Editing a minibinder against a JAB domain-containing protein

The target, a JAB domain-containing protein from Bacillales: MEKMIKYRQLSSNDNEAGGILIGRILIESSDYIIDDITVPMKNDICRRTRFIRSSKEHQEYFNEKWEESEGRCFYLGEWHTHPEDIPYPSFIDFNDWERIVHQGHESNDMFFIIVGIKKIHVWHKRANSKQSTLLS

The starting binder, 85 residues long: NKQEEINKKLFERLKELILFLKNLAIERAETSDKEKIKELRKEFEEKSKELSKIVYKLMKSGALTFEPPASIRKILVAFARRVQN

Predicted structure:
């Protein structure tokens, strides 16, 4: 969470930032813990209202975490920033989330974090549902 | 080519490991014998490590992204719930 706050769009010159969420599934409760994230990387496209991550560098980061954890970490979703104080997902965001949850991750829970200037919203989505649920 | 054949063999082994781990989880759910549980836990750890290495190789070759199929995630979580105290 503190890494994401660093990338808030506090001025008109700050571009949208984002990355993937990496974490664990707690064995006893099946709760999720987000332990790590990726941040903007060299080949990412960063615009004022658009962040498009390159898959290569973010995949390589995940591969290292997978090896280090011996397969005990998971891709749990993605995060990005919005320039408004209290963030709300755009139509494009909802469509991207729908695409992401259907990329062969059926029955998986996925989380999407939008970082506004003043508030962070966490959304939950499941592959077999059209609904996105605000958790925060 | 050679990488395609390697990936095919890795996917075949991955499928075998998924089934093996699923059966270990079922076996764990059916016993309360402490010595059997230790045995199942050891076997689960060994096969999970092999699975994680296969997934790593498939990710490095580009044949798989980020994580294993959803069925593997469910099996790993279900078994770990039963063997952890």
């Amino acid at each position: 969470m503190e890494k994401m706050i660093k990338y808030r769009q506090l001025s008109s010159n700050d571009n949208e930032a984002g990355g993937i969420l990496i974490g664990r599934i707690l064995i006893e409760s099946s709760d999720y813990i987000i332990d790590d994230i990726t941040v903007p990387m060299k080949n990412d496209i960063c615009r004022r209202t658009r962040f498009i991550r390159s898959s290569k560098e973010h995949q390589e980061y995940f591969n290292e975490k997978w090896e280090e954890s011996e397969g005990r970490c998971f891709y749990l979703g993605e995060w990005h920033t919005h320039p408004e104080d209290i963030p709300y997902p755009s139509f494009i965001d909802f469509n991207d989330w729908e695409r992401i949850v259907h990329q062969g991750h059926e029955s998986n829970d996925m989380f999407f974090i939008i970082v506004g200037i003043k508030k962070i919203h966490v959304w939950h989505k499941r592959a077999n549902s059209k609904q996105s649920t605000l958790l925060s | 080519n050679k990488q395609e054949e390697i990936n095919k063999k890795l996917f075949e082994r991955l499928k075998e490991l998924i089934l093996f781990l699923k059966n270990l989880a079922i076996e764990r759910a059916e016993t309360s014998d402490k010595e059997k549980i230790k045995e199942l836990r050891k076997e689960f750890e060994e096969k999970s490590k092999e699975l994680s290495k296969i997934v790593y190789k498939l990710m490095k070759s580009g044949a798989l992204t980020f994580e294993p199929p959803a069925s593997i995630r469910k099996i790993l979580v279900a078994f770990a719930r039963r063997v952890q105290n």

The site centers on a target helix bearing Phe62, Asn63 and Trp66, next to strands bearing Ile25, Phe74 and Tyr75. The binder meets it with its second and third helices. All structures and outcomes here come from computation and may not reflect real binding. Each candidate is compared with the parent sequence, meaning the best design so far, whose edits it inherits.

With S52N and P69G, the binder should bind much less avidly than the parent sequence. Binder Ser52 rests against target Trp66 and Glu70, while binder Pro69 has no steady partner. Glycine may loosen the third helix, but the candidate has no reliable modelled position, so the cause is uncertain.

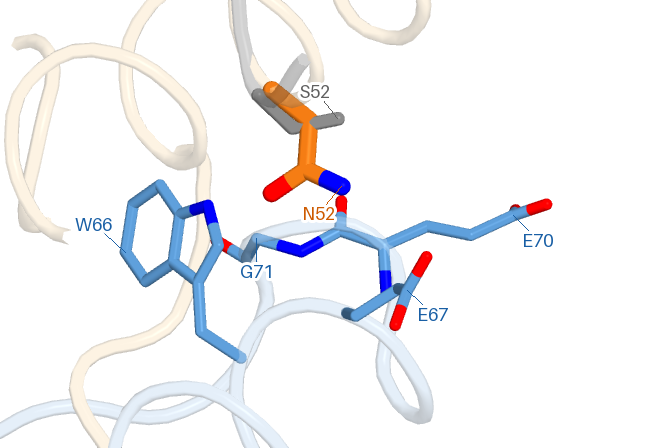
S52N near target Trp66 and Glu70, with the variant overlaid on the earlier pose (old side chain gray, new orange, target blue). Dashes in these pictures mark polar contacts in a single prediction; the text goes by what most predictions agree on, which may be fewer bonds.

E45K with T65I seems to hurt predicted binding. Binder Glu45 forms a salt bridge with target Arg72, which lysine would be expected to repel, and binder Thr65 only grazes target Gln59. Charge reversal is a plausible culprit, though no dependable complex emerges to check.

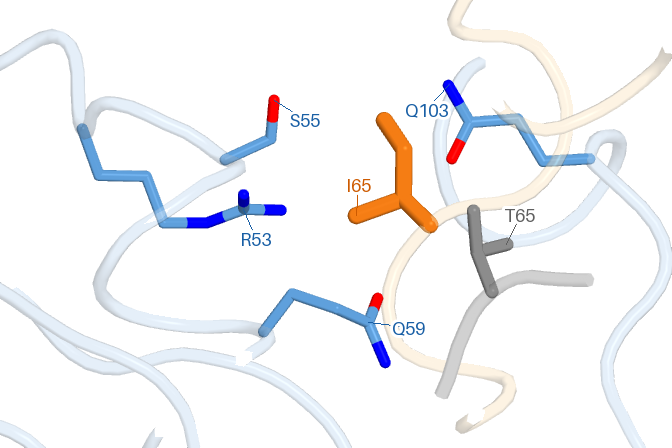
T65I with target Arg53, Ser55, Gln59 and Gln103.

Put simply, F66Y and A70K are predicted to make the binder stick far less tightly. Binder Phe66 nestles among target Ile20, Arg53, Gln59, Phe62 and Tyr75, where an added hydroxyl may not fit. Lysine at binder position 70 could also crowd the target loop around His105. The placement is too uncertain to tell.

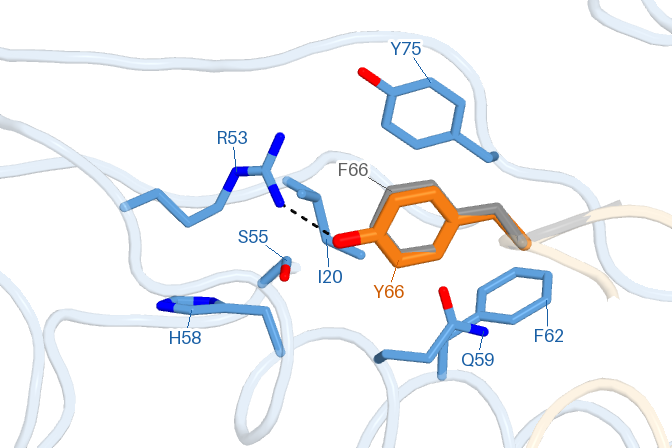
F66Y among target Ile20, Gln59, Phe62 and Tyr75.

For P68Q and A70S, the predicted outcome is a large gain of affinity. Binder Gln68 lies against target Trp66, as the proline did. Binder Ser70 settles onto target His105, which alanine only brushed, and binder Ser52 gains a hydrogen bond to the backbone of target Glu70. Removing proline may let the third helix seat better, but neither edit is tested alone. Both enter the parent sequence.

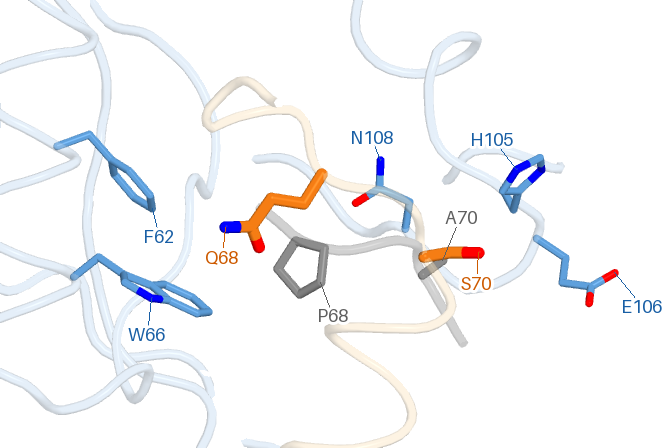
A70S and P68Q near target Trp66 and His105.

On this new parent sequence, S52N and P69G should leave binding about as avid as it was. Binder Asn52 keeps the serine's hydrogen bonds but leans on target Gly71 instead of Trp66. The binder shifts, linking its Glu67 to target Arg53 and its Ser70 to target Tyr75, while its Gln68 leaves target Trp66. These trades may cancel, and the parent sequence stays. The same pair was costly earlier, so context matters.

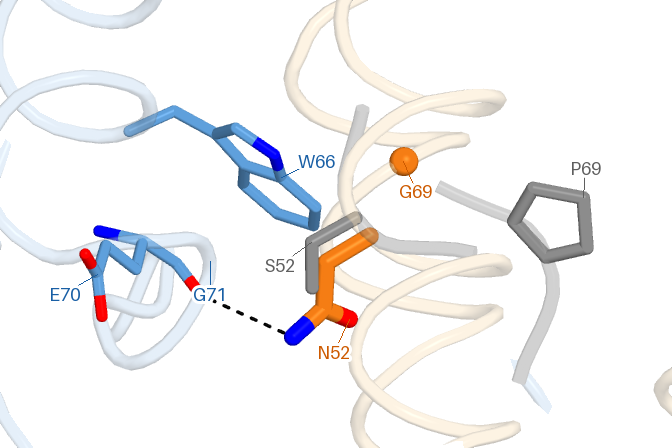
S52N and P69G with target Trp66, Glu70 and Gly71.

E35K with S52N seems to hurt predicted binding badly. Binder position 35 has no steady contact with either side chain, and binder Asn52 preserves the serine's interactions. Elsewhere, binder Gln68 and Leu76 come away from target Trp66, and Leu76 from target Phe74 too. Lost aromatic packing may matter, but the contacts at the edited positions don't explain the drop.

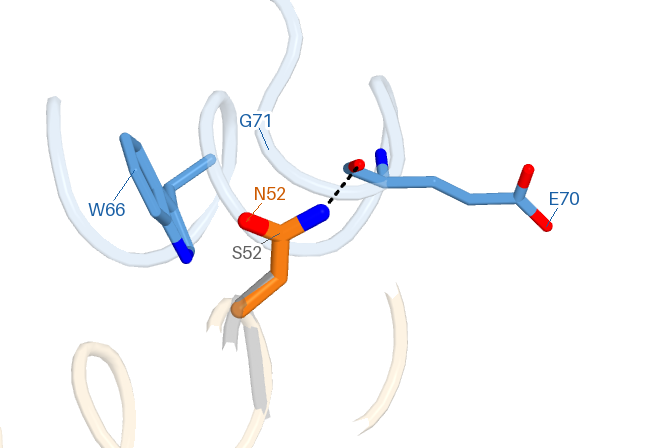
S52N beside target Trp66, Glu70 and Gly71.

S52W and M59F are expected to loosen the binder's grip. Binder Trp52 spreads over target Trp66, Glu67, Glu70 and Gly71 but gives up the serine's hydrogen bond to the Glu70 backbone. Binder Phe59 has the same partners as methionine. Binder Gln68 and Leu76 lose their packing, suggesting that added bulk on the second helix unseats the third.

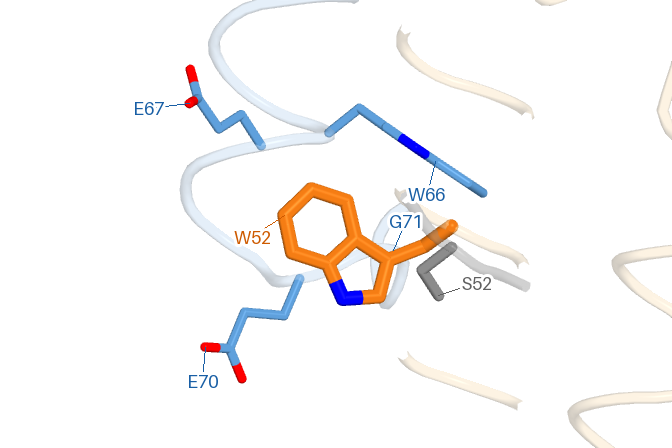
S52W beside target Trp66, Glu67, Glu70 and Gly71.

For S52K and M59L, the prediction is a large loss of affinity. Binder Lys52 loses the serine's hold on target Trp66 and brings positive charge close to target Arg72. Binder Leu59 still meets target Trp66 but no longer packs against Phe62 or Asn63 as methionine does. Repulsion and shorter reach could both contribute.

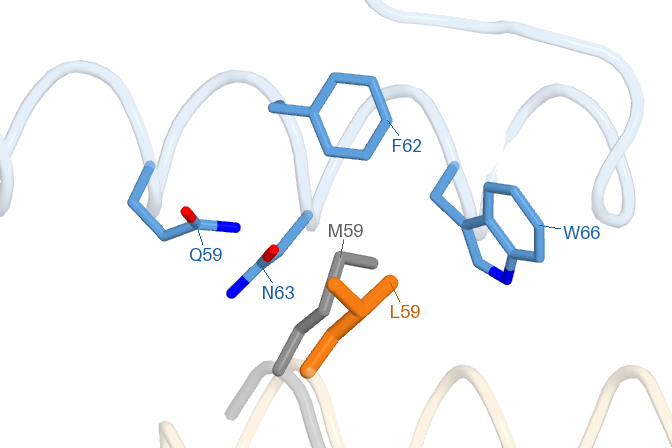
M59L with target Gln59, Phe62, Asn63 and Trp66.

The binder with K60Q and F66I should bind less avidly than the parent sequence. Binder position 60 only skims target Asn63 either way. Binder Ile66 keeps most of the phenylalanine's partners but misses target His58, and as the binder moves, its Tyr56 loses a hydrogen bond to target Glu67. A smaller, branched side chain probably fills this pocket less well than a ring.

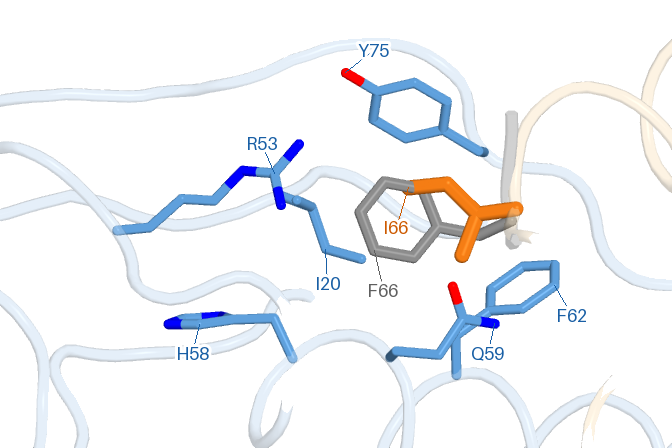
F66I among target Ile20, His58, Phe62 and Tyr75.

E67K with L76R seems very damaging to predicted binding. Binder Glu67 lies on target Tyr75, within reach of target Arg53, which would disfavor lysine. Binder Leu76 covers target Trp66 and Phe74, an awkward place to bury a charge. Both explanations are inferences, since the candidate finds no trustworthy position.

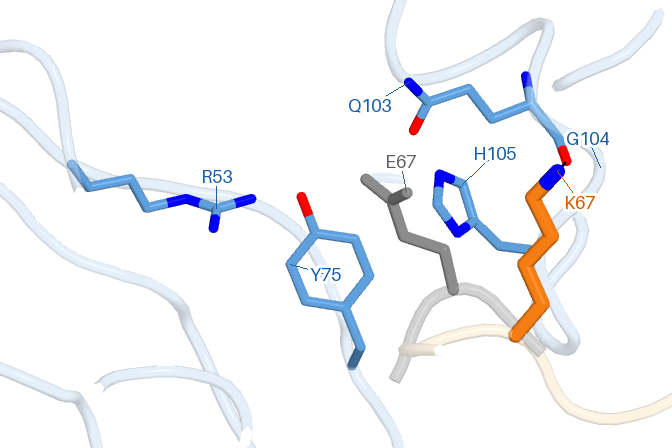
E67K near target Arg53 and Tyr75.

In short, S52T and L76D should make the binder stick much less tightly. Binder Thr52 stays on target Trp66 but lacks the hydrogen bond to target Glu70. Binder Asp76 makes no steady contact where leucine touched aromatic rings, and binder Arg73 and Val77 slip off target Ile25 and Phe74, respectively. As with arginine, charge at binder position 76 seems ill suited to this greasy surface.

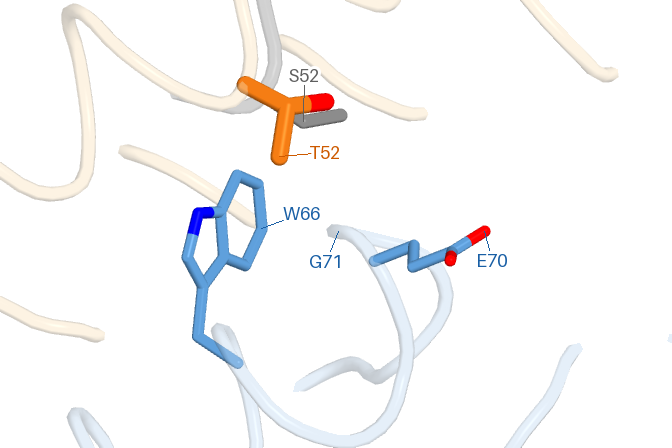
S52T beside target Trp66, Glu70 and Gly71.

Q68V and R81L bring a predicted loss of affinity. Binder Val68 fails to reach target Trp66 as glutamine does. Binder Leu81 still touches target Ile27, but cannot replace arginine's hydrogen bonds to the Ile27 backbone and to target Ser30. That loop appears to reward polar groups as well as packing.

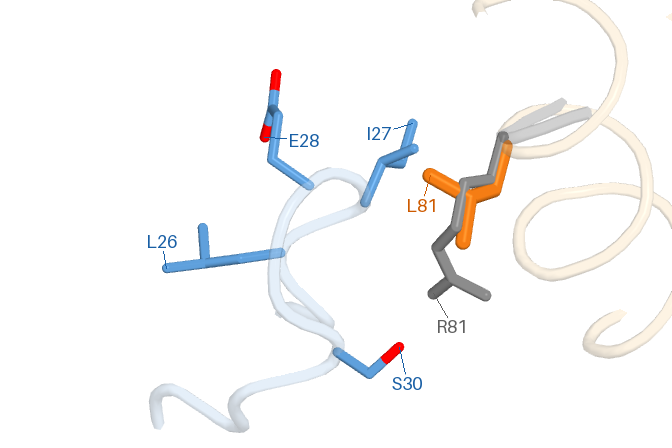
R81L against the target loop containing Leu26, Ile27, Glu28 and Ser30.

With T65N and R73K, binding should be less avid than for the parent sequence. Binder Asn65 stays peripheral, like threonine. Binder Lys73 retains arginine's contacts with target Ile25, Phe74 and Tyr75, and trades a hydrogen bond to target Asn108 for one to the Asp109 backbone. The swap looks mild, so the cost may lie in binder Gln68 and Leu76 leaving target Trp66.

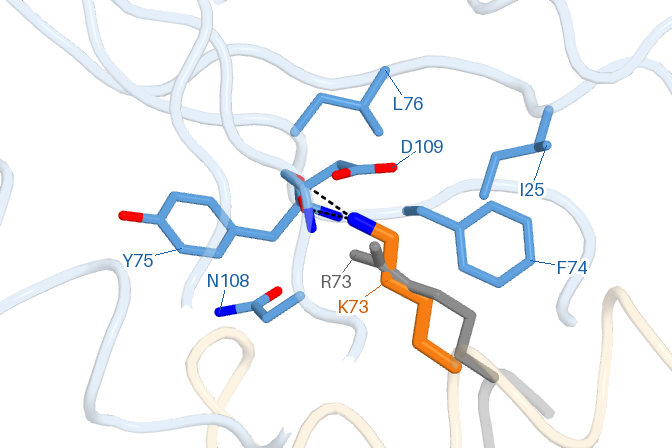
R73K with target Ile25, Phe74, Tyr75, Asn108 and Asp109.

L64R with V77Y seems to weaken predicted binding severely. Binder Leu64 hardly meets target Gln59, whereas binder Val77 sits against target Ile25 and Phe74. Tyrosine may be too large there, although without a credible modelled complex the arginine cannot be ruled out.

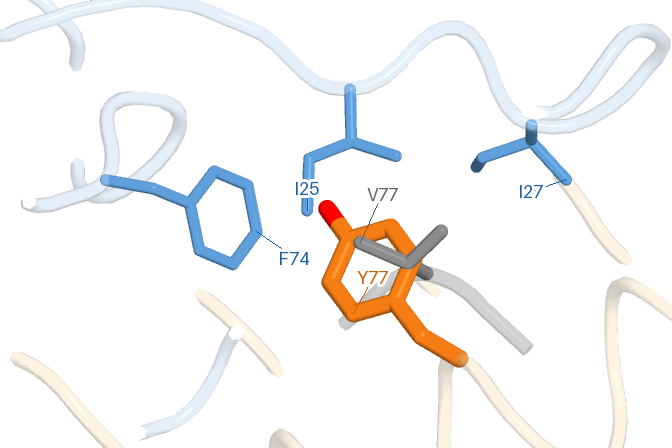
V77Y near target Ile25, Ile27 and Phe74.

L64I and T65E are predicted to leave the binder holding on far less tightly. Both binder loop positions start with only a glancing contact to target Gln59, which Ile64 loses and Glu65 keeps. That explains little. Binder Gln68 and Leu76 also lose their aromatic partners, so perhaps the loop helps position the third helix.

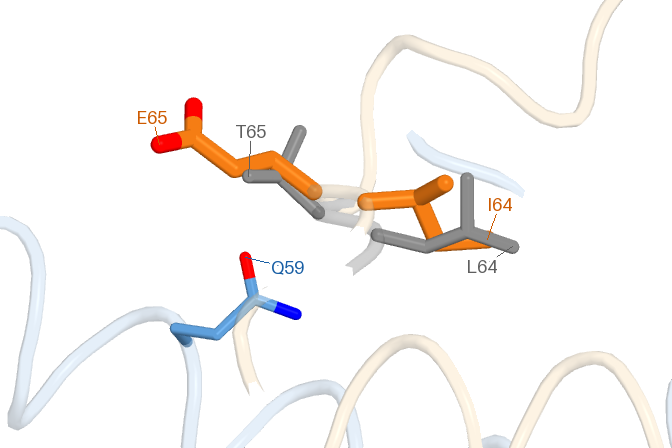
T65E and L64I near target Gln59.

For M59V and R73M, the computed outcome is a steep loss of affinity. Valine is probably too short to span target Phe62, Asn63 and Trp66 as binder Met59 does. Methionine cannot supply binder Arg73's side-chain hydrogen bonds around target Tyr75 and Asn108. No convincing arrangement is found, so the blame cannot be divided.

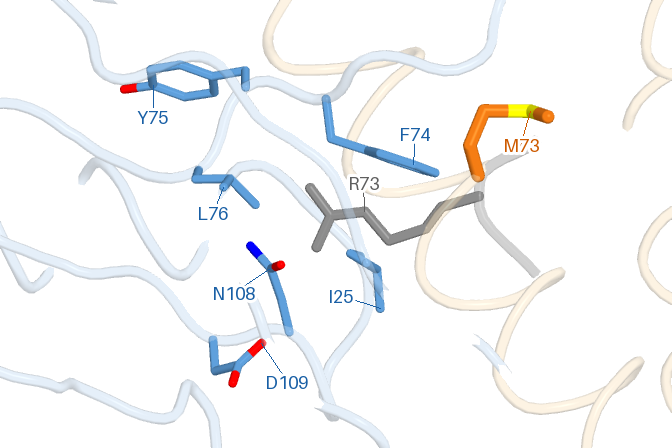
R73M near target Phe74, Tyr75 and Asn108.

The binder carrying V55I and S70I should bind less avidly than the parent sequence. Binder Ile55 touches target Trp66 just as valine does. Binder Ile70 gives up serine's contact with target His105 and forms a backbone hydrogen bond to target Glu106, while binder Arg73 loses its bond to the target Tyr75 backbone. Bulk at binder position 70 may displace its neighbors.

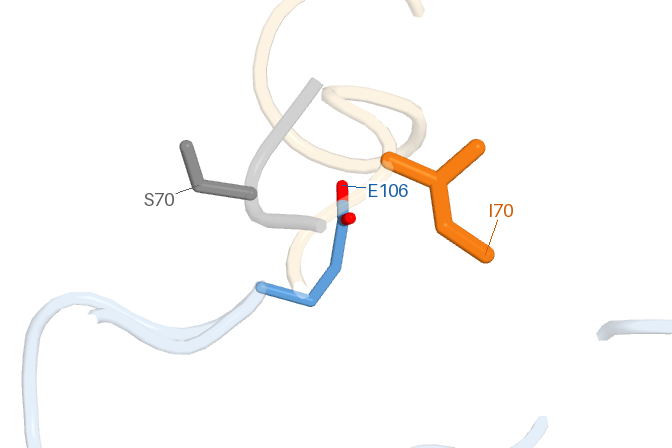
S70I near target Glu106, with the old binder overlaid on the new pose.

P69G with A78P seems to help predicted binding. Binder Gly69 just brushes target Trp66, and binder position 78 has no steady contact before or after. The binder shifts so that its Glu67 forms a salt bridge with target Arg53 and its Ser70 hydrogen bonds to the target Tyr75 backbone, while some packing is lost, including binder Gln68 on target Trp66. Similar changes accompanied P69G with S52N for no net gain, so contacts alone don't explain the improvement. Both edits are kept.

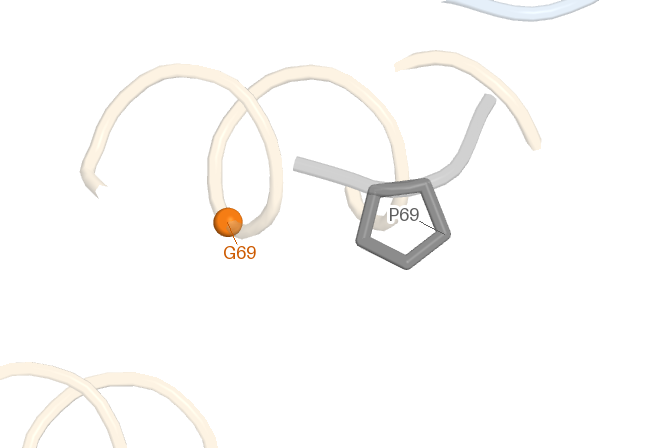
P69G, with the old binder overlaid on the new pose and no target residue close enough to draw.

That candidate is the best overall, combining P68Q, P69G, A70S and A78P. Its modelled interface is confident, and it is predicted to bind far better than the starting binder.

The final sequence: NKQEEINKKLFERLKELILFLKNLAIERAETSDKEKIKELRKEFEEKSKELSKIVYKLMKSGALTFEQGSSIRKILVPFARRVQN

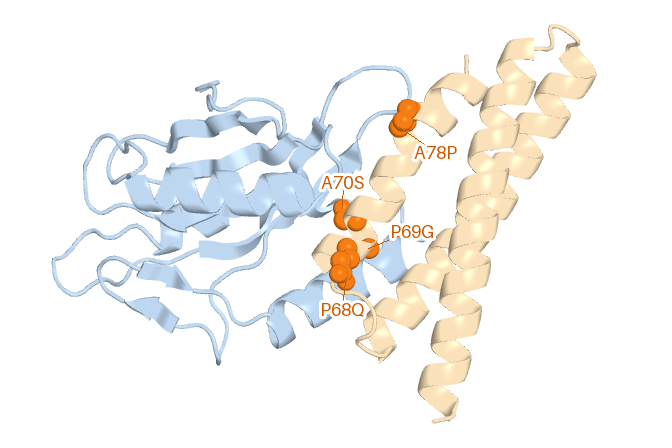
The final complex, with the target pale blue, the binder pale orange and side chains differing from the start as orange spheres.

The predictions favor a binder that covers the target's aromatic surface and hydrogen bonds to the exposed backbone around it. Because edits come in pairs, individual preferences are inferences. Around target Trp66, they favor small, polar binder Ser52, with Val55, Tyr56 and the long, flexible Met59 supplying packing. The pocket by target Ile20, Phe62 and Tyr75 suits an unsubstituted ring, binder Phe66.

Along the binder's third helix, they favor acidic Glu67 facing target Arg53, Gln68 and Gly69 in place of the prolines, and small, polar Ser70 at target Tyr75. Compact, hydrophobic binder Val77 fits target Ile25 and Phe74. Long, basic binder side chains combine packing with hydrogen bonds: in the final model Arg73 reaches target Trp66 and Gly71, Lys74 reaches target Asn108 and Asp109, and Arg81 holds the target loop around Ile27.

The predictions argue against positive charge facing target Arg53 or Arg72, either charge at binder position 76, and bulk at binder positions 52, 70 and 77. They also discourage shortening binder Met59 or treating the binder loop at positions 64 and 65 as free to change just because it makes so little contact.